Side-chain substitutions in a nanobody directed at a transposase IS200-like protein

The starting design was a nanobody modelled with its framework face, CDR2 and CDR3 against a transposase IS200-like domain-containing protein from Bacteroidota. Every structure and binding outcome described here was predicted by computation, and none was measured.

Target sequence: MSYVKIWLHCVWCVKDRAYHIPHSFRSELLKHFRANTEDKNIHLDFINAHENHVHALINMGKQQNISTIMQYLKGESSFWINSLNMFPYHFTWQDDYYAVSIGQSQVERVRKYIQDQDAHHQRITLDDEIKQLEEKYGFERLKD

Starting nanobody sequence: EVQLVESGGGLVQAGGSLRLSCVASGITISGSAMAWYRQPPGNERDWVATIKGSNRLYADSVKGRFTVSRDNAKNTLYLQMNSLEPEDTATYYCWDNNHRIWGQGTLVTVSS

Structure prediction before any mutation:
Amino acid sequence: MSYVKIWLHCVWCVKDRAYHIPHSFRSELLKHFRANTEDKNIHLDFINAHENHVHALINMGKQQNISTIMQYLKGESSFWINSLNMFPYHFTWQDDYYAVSIGQSQVERVRKYIQDQDAHHQRITLDDEIKQLEEKYGFERLKD
Amino acid sequence: EVQLVESGGGLVQAGGSLRLSCVASGITISGSAMAWYRQPPGNERDWVATIKGSNRLYADSVKGRFTVSRDNAKNTLYLQMNSLEPEDTATYYCWDNNHRIWGQGTLVTVSS
């Protein structure tokens, strides 16, 4: 029997930050992510959305990979959103995403951070948040 | 000329009801996905409800209180609003996705 724990903190953004996720739509979006991950056998521990980005905490299975998980999350949801025909624009996620592994001891702290997303963004912008994450984990933003 | 014209807004006391109408001219709405949005004073336009075919989807804040419907013979989209609360105060707009047009809006004011 193999004992595997792989925790990922993932963030992805709308392609054009001028086009917000409507506040009243967020709960439907989050329900959709949870239903889709359950259907795809992806362990989604917690997910939350703000006006222009999404945070997810994922326990990745040993036979899964991040690129496939992100394709299921981003590609499927944008197709679904556009199929509703309710937005005055074509909805698209930015191609890039942020994904970092975290240790088991950090899981509760990261879950709390994701839960508090609205309060967090009253103090800092998305750009500031991305800069803080890049500095904390020591990587440069990749070119589109 | 293609137009959407909302009507039925007004002043109502909390707990009251209103029915909004969105009448289309120059197009037929029977095959369109359509939505209601609202813009509270000093805030951004936000989604309320969507109708596509027989499917209806509602924001959590209005579920059980609001009903979207369509009368194809009258080329009209409706929003039945029951149990109105002061937080429902907004200008309400209809949106036709197939033709990508907004109506001009109708003001709803709910007094406490």

Residues are numbered sequentially along each chain, without an antibody numbering scheme. The nanobody covered two stretches of the target. On the largely helical stretch from H23 to K31, its D46 hydrogen-bonded to H23 and S24, W47 lay against S24, F25 and E28, and D60 and K63 formed salt bridges with K31 and E28, respectively. Along the target's S83 to P88, a helix end and the following loop, the nanobody's Y37, K52 and R100 made backbone hydrogen bonds, W47 and T50 touched M86, and W95 and W102 rested on P88. Each variant was compared with the parent sequence, meaning the best design up to that point.

The CDR2 substitution T50S was predicted to improve binding. Serine kept threonine's contact with the target's M86, although the salt bridge from nanobody D60 to target K31 was lost. Removing a methyl group while retaining the hydroxyl may have eased the fit beside M86. The substitution was carried forward.

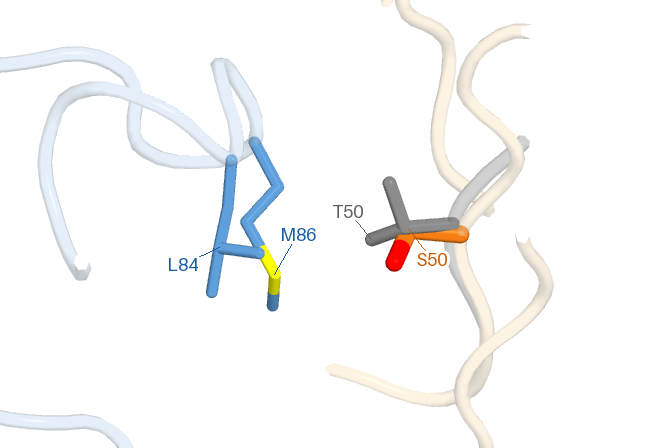
T50S beside target L84 and M86, with the old side chain in gray, the new one in orange and target residues in blue. Dashes in these pictures mark polar contacts in a single prediction; the text goes by what most predictions agree on, which may be fewer bonds.

With A33L+A59L, predicted affinity fell sharply. A33 in CDR1 had rested against target N85, and A59 in CDR2 against target S24, but the variant could not be placed reliably on the target. Either leucine might have crowded a space suited to alanine, and this pair could not separate their effects.

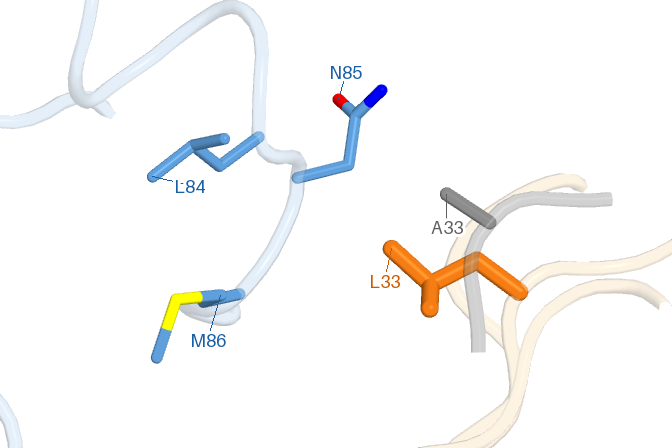
A33L with target L84, N85 and M86.

Y58D, in CDR2, was predicted to bind more tightly and entered the parent sequence. Both tyrosine and aspartate only grazed the target's E28, so direct contacts did not explain the gain. The salt bridge between nanobody D60 and target K31 reappeared, which may indicate a small adjustment nearby.

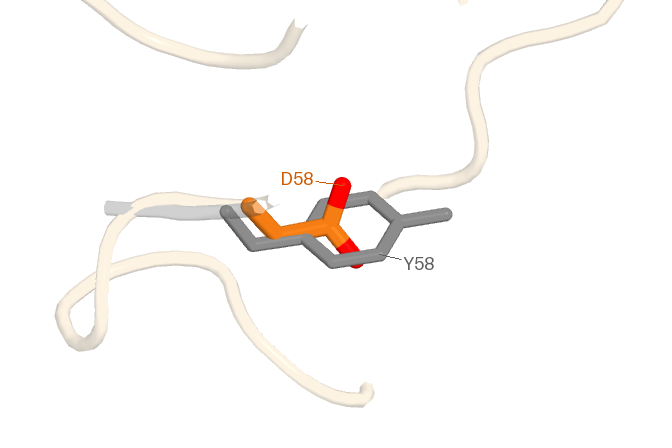
Y58D, with no target residue near enough to be drawn.

The K52R+R100V variant was much less likely to bind, by the model. K52 in CDR2 had hydrogen-bonded to target N85 and the S83 backbone, while R100 in CDR3 had touched target P88 and bonded to its backbone. No dependable binding arrangement emerged. Arginine is bulkier than lysine and valine has no side-chain hydrogen-bond donor, so either change could have been responsible.

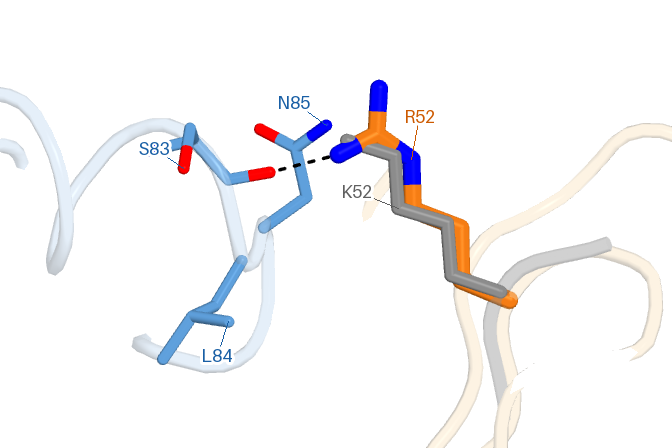
K52R with target S83, L84 and N85.

Predicted binding was essentially unchanged by R100K, which was not retained. Lysine made no persistent contact with the target, giving up both of arginine's interactions with P88. Those interactions therefore appeared dispensable, at least when the positive charge remained.

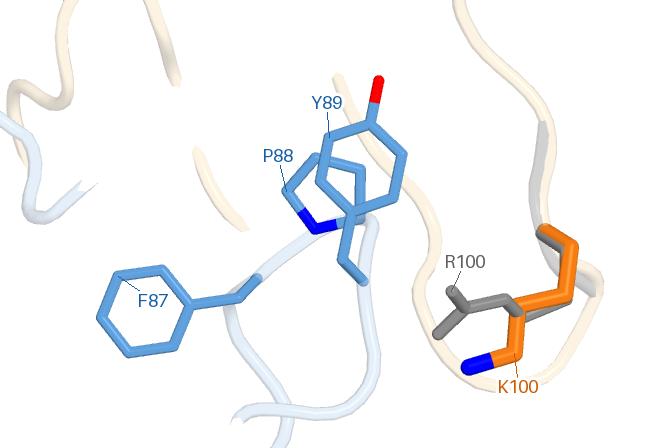
R100K with target F87, P88 and Y89.

A59L alone was predicted to impair binding severely. Alanine had only brushed target S24, and with leucine the model found no convincing placement for the nanobody. There was probably too little room for a long, branched side chain. This substitution could by itself account for the earlier A33L+A59L result, leaving the effect of A33L unknown.

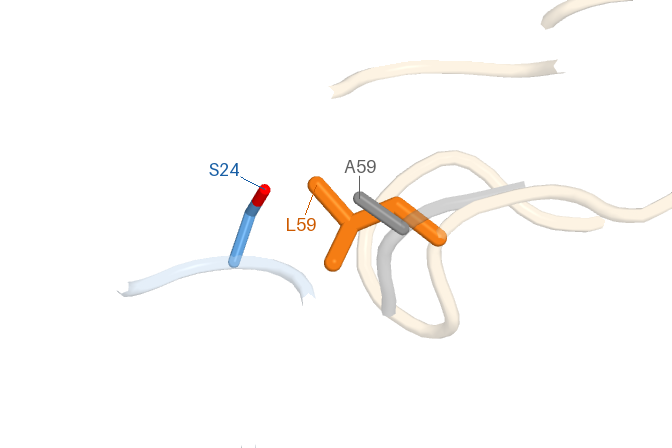
A59L beside target S24.

Predicted affinity dropped steeply with the CDR2 substitution L57E. Leucine had lain against the target's E28, whereas glutamate, in a different binding orientation, touched P22 and H23 and hydrogen-bonded to the H23 backbone. Repulsion from E28 may have disfavored the original arrangement.

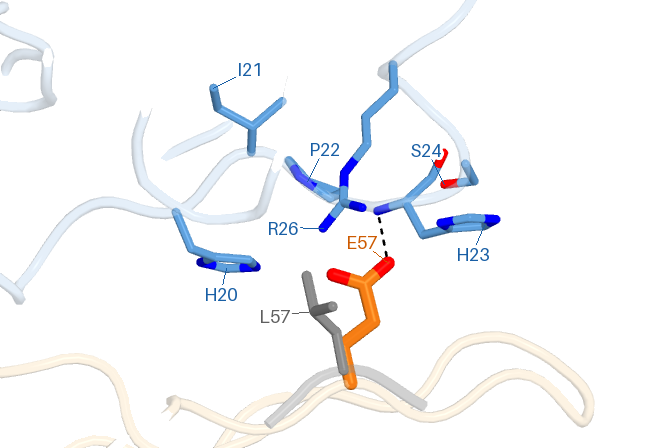
L57E, with the old binder superimposed on the new pose, among target H20, I21, P22, H23, S24 and R26.

A33S+D58R left predicted binding about the same and was not adopted. Serine preserved the contact with target N85, and arginine, like aspartate, scarcely reached target E28. Nanobody W47 lost a backbone hydrogen bond to S24, and L57 lost contact with E28. Tolerance of a charge reversal suggested that position 58 was peripheral, although the two substitutions could have offset each other.

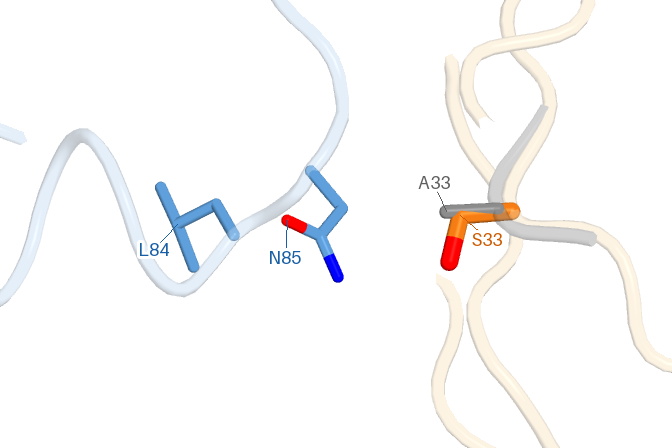
A33S with target L84 and N85.

L57D was predicted to bind far more weakly. The nanobody again changed orientation, exchanging leucine's contact with target E28 for a hydrogen bond from aspartate to the target's H23 backbone. Acidic side chains of both lengths thus seemed poorly suited to this position.

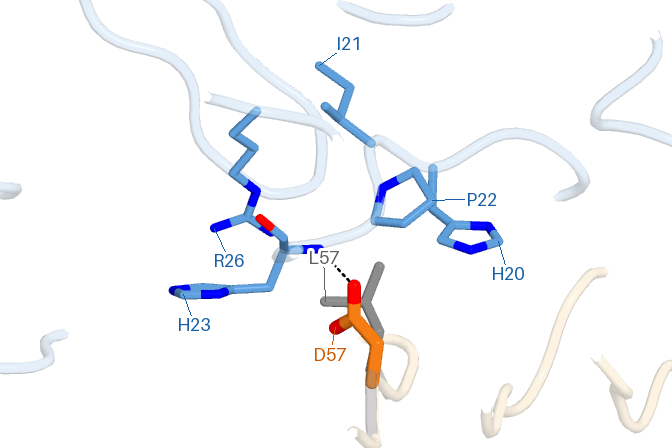
L57D, with the old binder overlaid on the new pose, near target H20, I21, P22, H23 and R26.

For R100E, predicted binding was greatly reduced. Glutamate kept neither of arginine's interactions with target P88, and hydrogen bonds from nanobody E44 to target H20 and from W47 to S24 also disappeared. Since lysine had lost the P88 contacts without penalty, the reversal of charge was the more plausible cause.

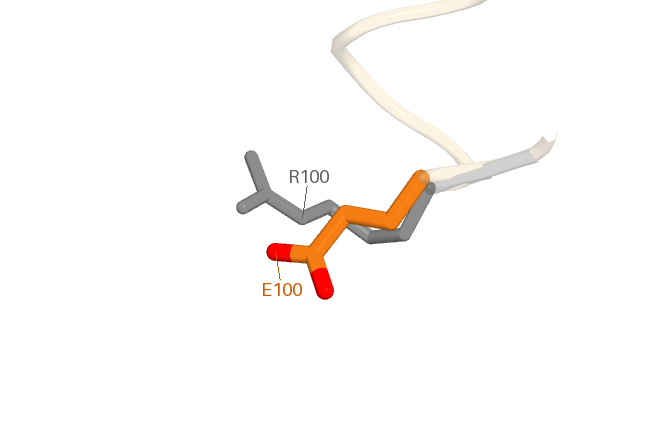
R100E, with the old binder superimposed on the new pose and no target residue close enough to show.

Predicted affinity also fell heavily with L57P. Where leucine had contacted target E28, proline yielded no well-defined complex. Proline is uncharged, so repulsion could not explain every loss at this position. Removal of leucine's nonpolar reach was common to all three replacements, and proline may additionally have distorted the backbone.

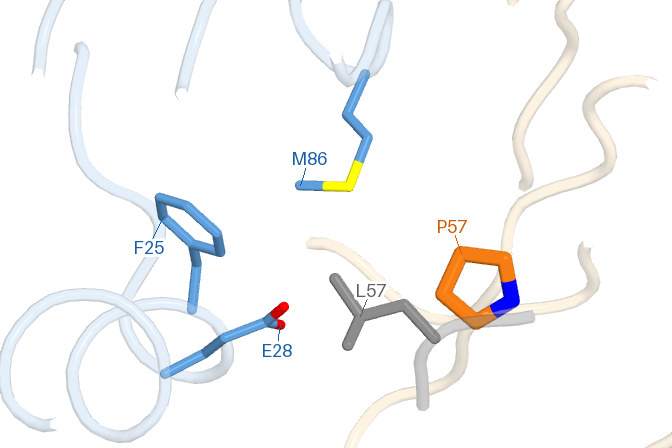
L57P with target F25, E28 and M86.

D58Y+A59P was predicted to improve binding and became the parent sequence. The restored tyrosine remained at the fringe of target E28, while proline sat more fully against S24 than alanine had. Nanobody K52 gained packing against target N85, and L57 moved its contact from E28 to L84. This variant differed from the earlier T50S design only by A59P, which pointed to proline as the source of the gain. Its compact, rigid ring may have filled a space that could not accommodate leucine.

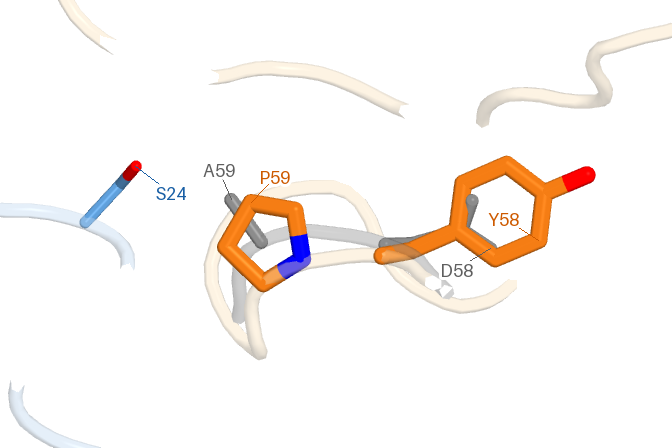
A59P and D58Y, shown with target S24.

S50V made binding much less likely, by the model. Valine still touched target M86, but nanobody W47 lost its backbone hydrogen bond to S24, and K52 no longer packed against N85. Valine has threonine's branched shape without its hydroxyl, suggesting that both branching and loss of polarity were unfavorable here.

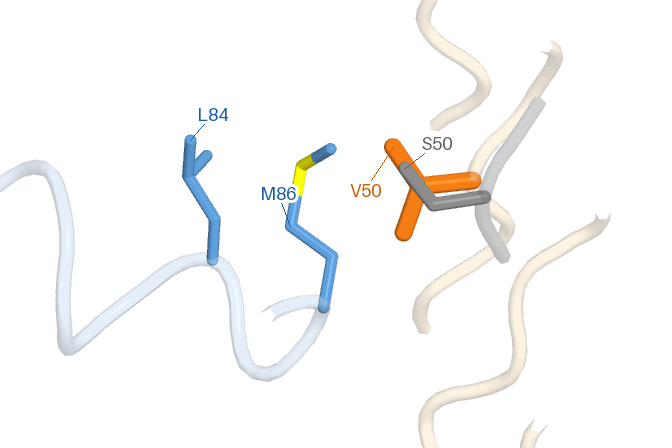
S50V beside target L84 and M86.

Predicted binding was reduced by S50M+N97S. Methionine reached target L84 as well as M86, and serine at CDR3 position 97 kept asparagine's contact with target N85 while adding a hydrogen bond to its backbone. Nanobody N98 also bonded to N85, whereas K52 lost its packing there. The extra contacts brought no net benefit, and neither substitution could be blamed individually.

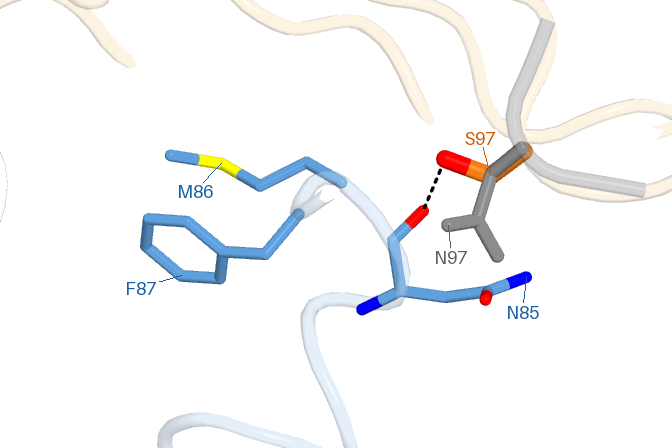
N97S with target N85, M86 and F87.

The S50N+R100L variant was predicted to bind more weakly. Asparagine retained the contact with target M86 and added a hydrogen bond to the L84 backbone. Leucine lost arginine's bond to the target's P88 backbone and formed no lasting contact. The pair alone could not show which change was costly.

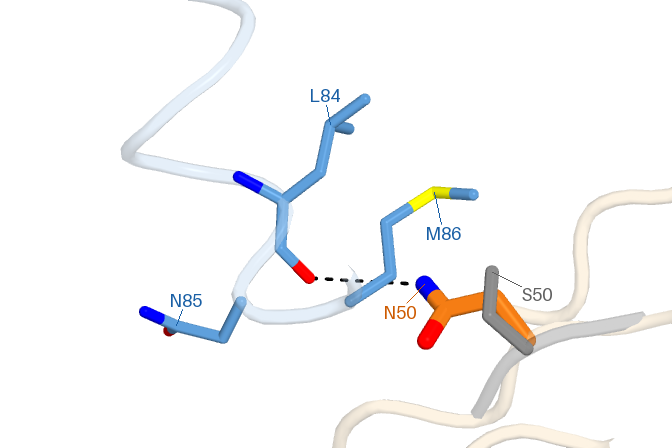
S50N, from the paired variant, with target L84, N85 and M86.

W95A, in CDR3, caused a large fall in predicted affinity. Tryptophan had covered target P88, which alanine no longer contacted. Nanobody W47 gained contact with target P22, and N97 with F87 and the N85 backbone, but W47 lost contact with E28, D60 its hydrogen bond to S27, and K63 its salt bridge to E28. The aromatic ring, a good partner for proline, apparently helped to position the whole interface.

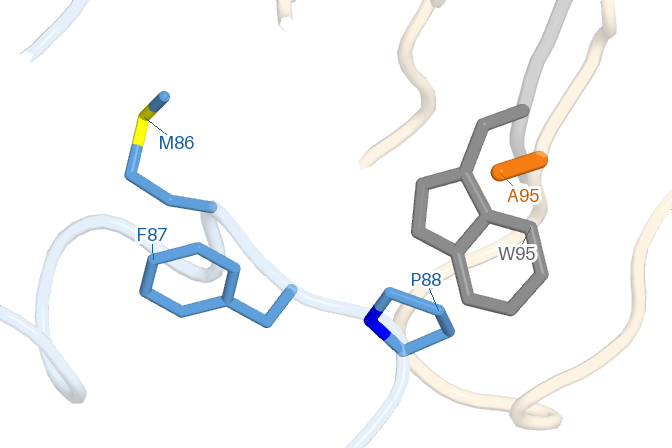
W95A with target M86, F87 and P88.

With S50N alone, predicted binding was about unchanged, and serine was kept. Asparagine again touched target M86 and bonded to the L84 backbone, so a somewhat larger polar residue appeared acceptable. This implicated R100L in the loss seen with S50N+R100L, consistent with a preference for positive charge at position 100.

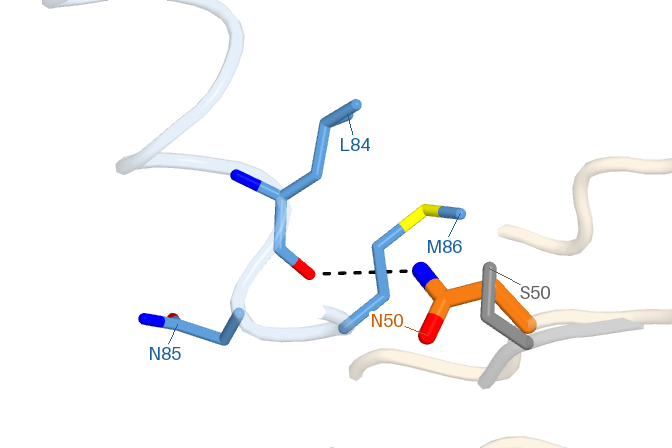
S50N as a single substitution, with target L84, N85 and M86.

The best design overall was T50S+A59P, with Y58 restored. It was predicted to bind far better than the starting nanobody, although confidence in its modelled interface was only moderate.

Final nanobody sequence: EVQLVESGGGLVQAGGSLRLSCVASGITISGSAMAWYRQPPGNERDWVASIKGSNRLYPDSVKGRFTVSRDNAKNTLYLQMNSLEPEDTATYYCWDNNHRIWGQGTLVTVSS

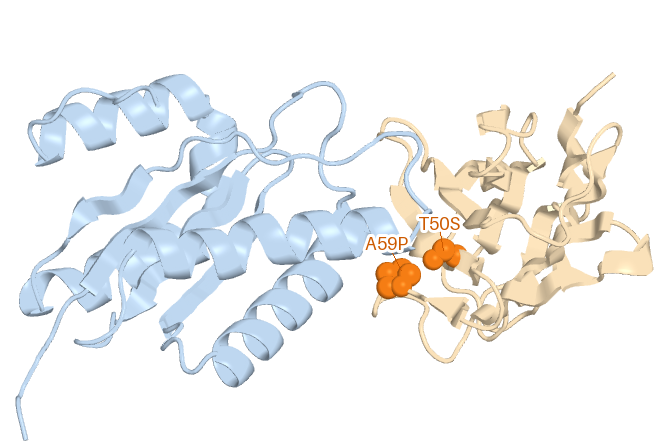
The final complex, with the target in pale blue, the nanobody in pale orange and side chains that differ from the start as orange spheres.

The predictions favored a binder spanning both the target's H23 to K31 stretch and its S83 to P88 segment. On the nanobody, they favored tryptophan at 95 against target P88, leucine at 57 near L84 and E28, compact proline at 59 against S24, and serine or asparagine at 50 beside M86. A basic residue was preferred at 100, even without a steady contact, while position 58 appeared more permissive. Nanobody Y37, D46, W47, K52, D60, K63 and W102 also carried the modelled interface, but were not tested individually. The changes to avoid, by the model, were valine at 50, acidic residues or proline at 57, leucine at 59, loss of the aromatic ring at 95, and an acidic or probably a nonpolar residue at 100.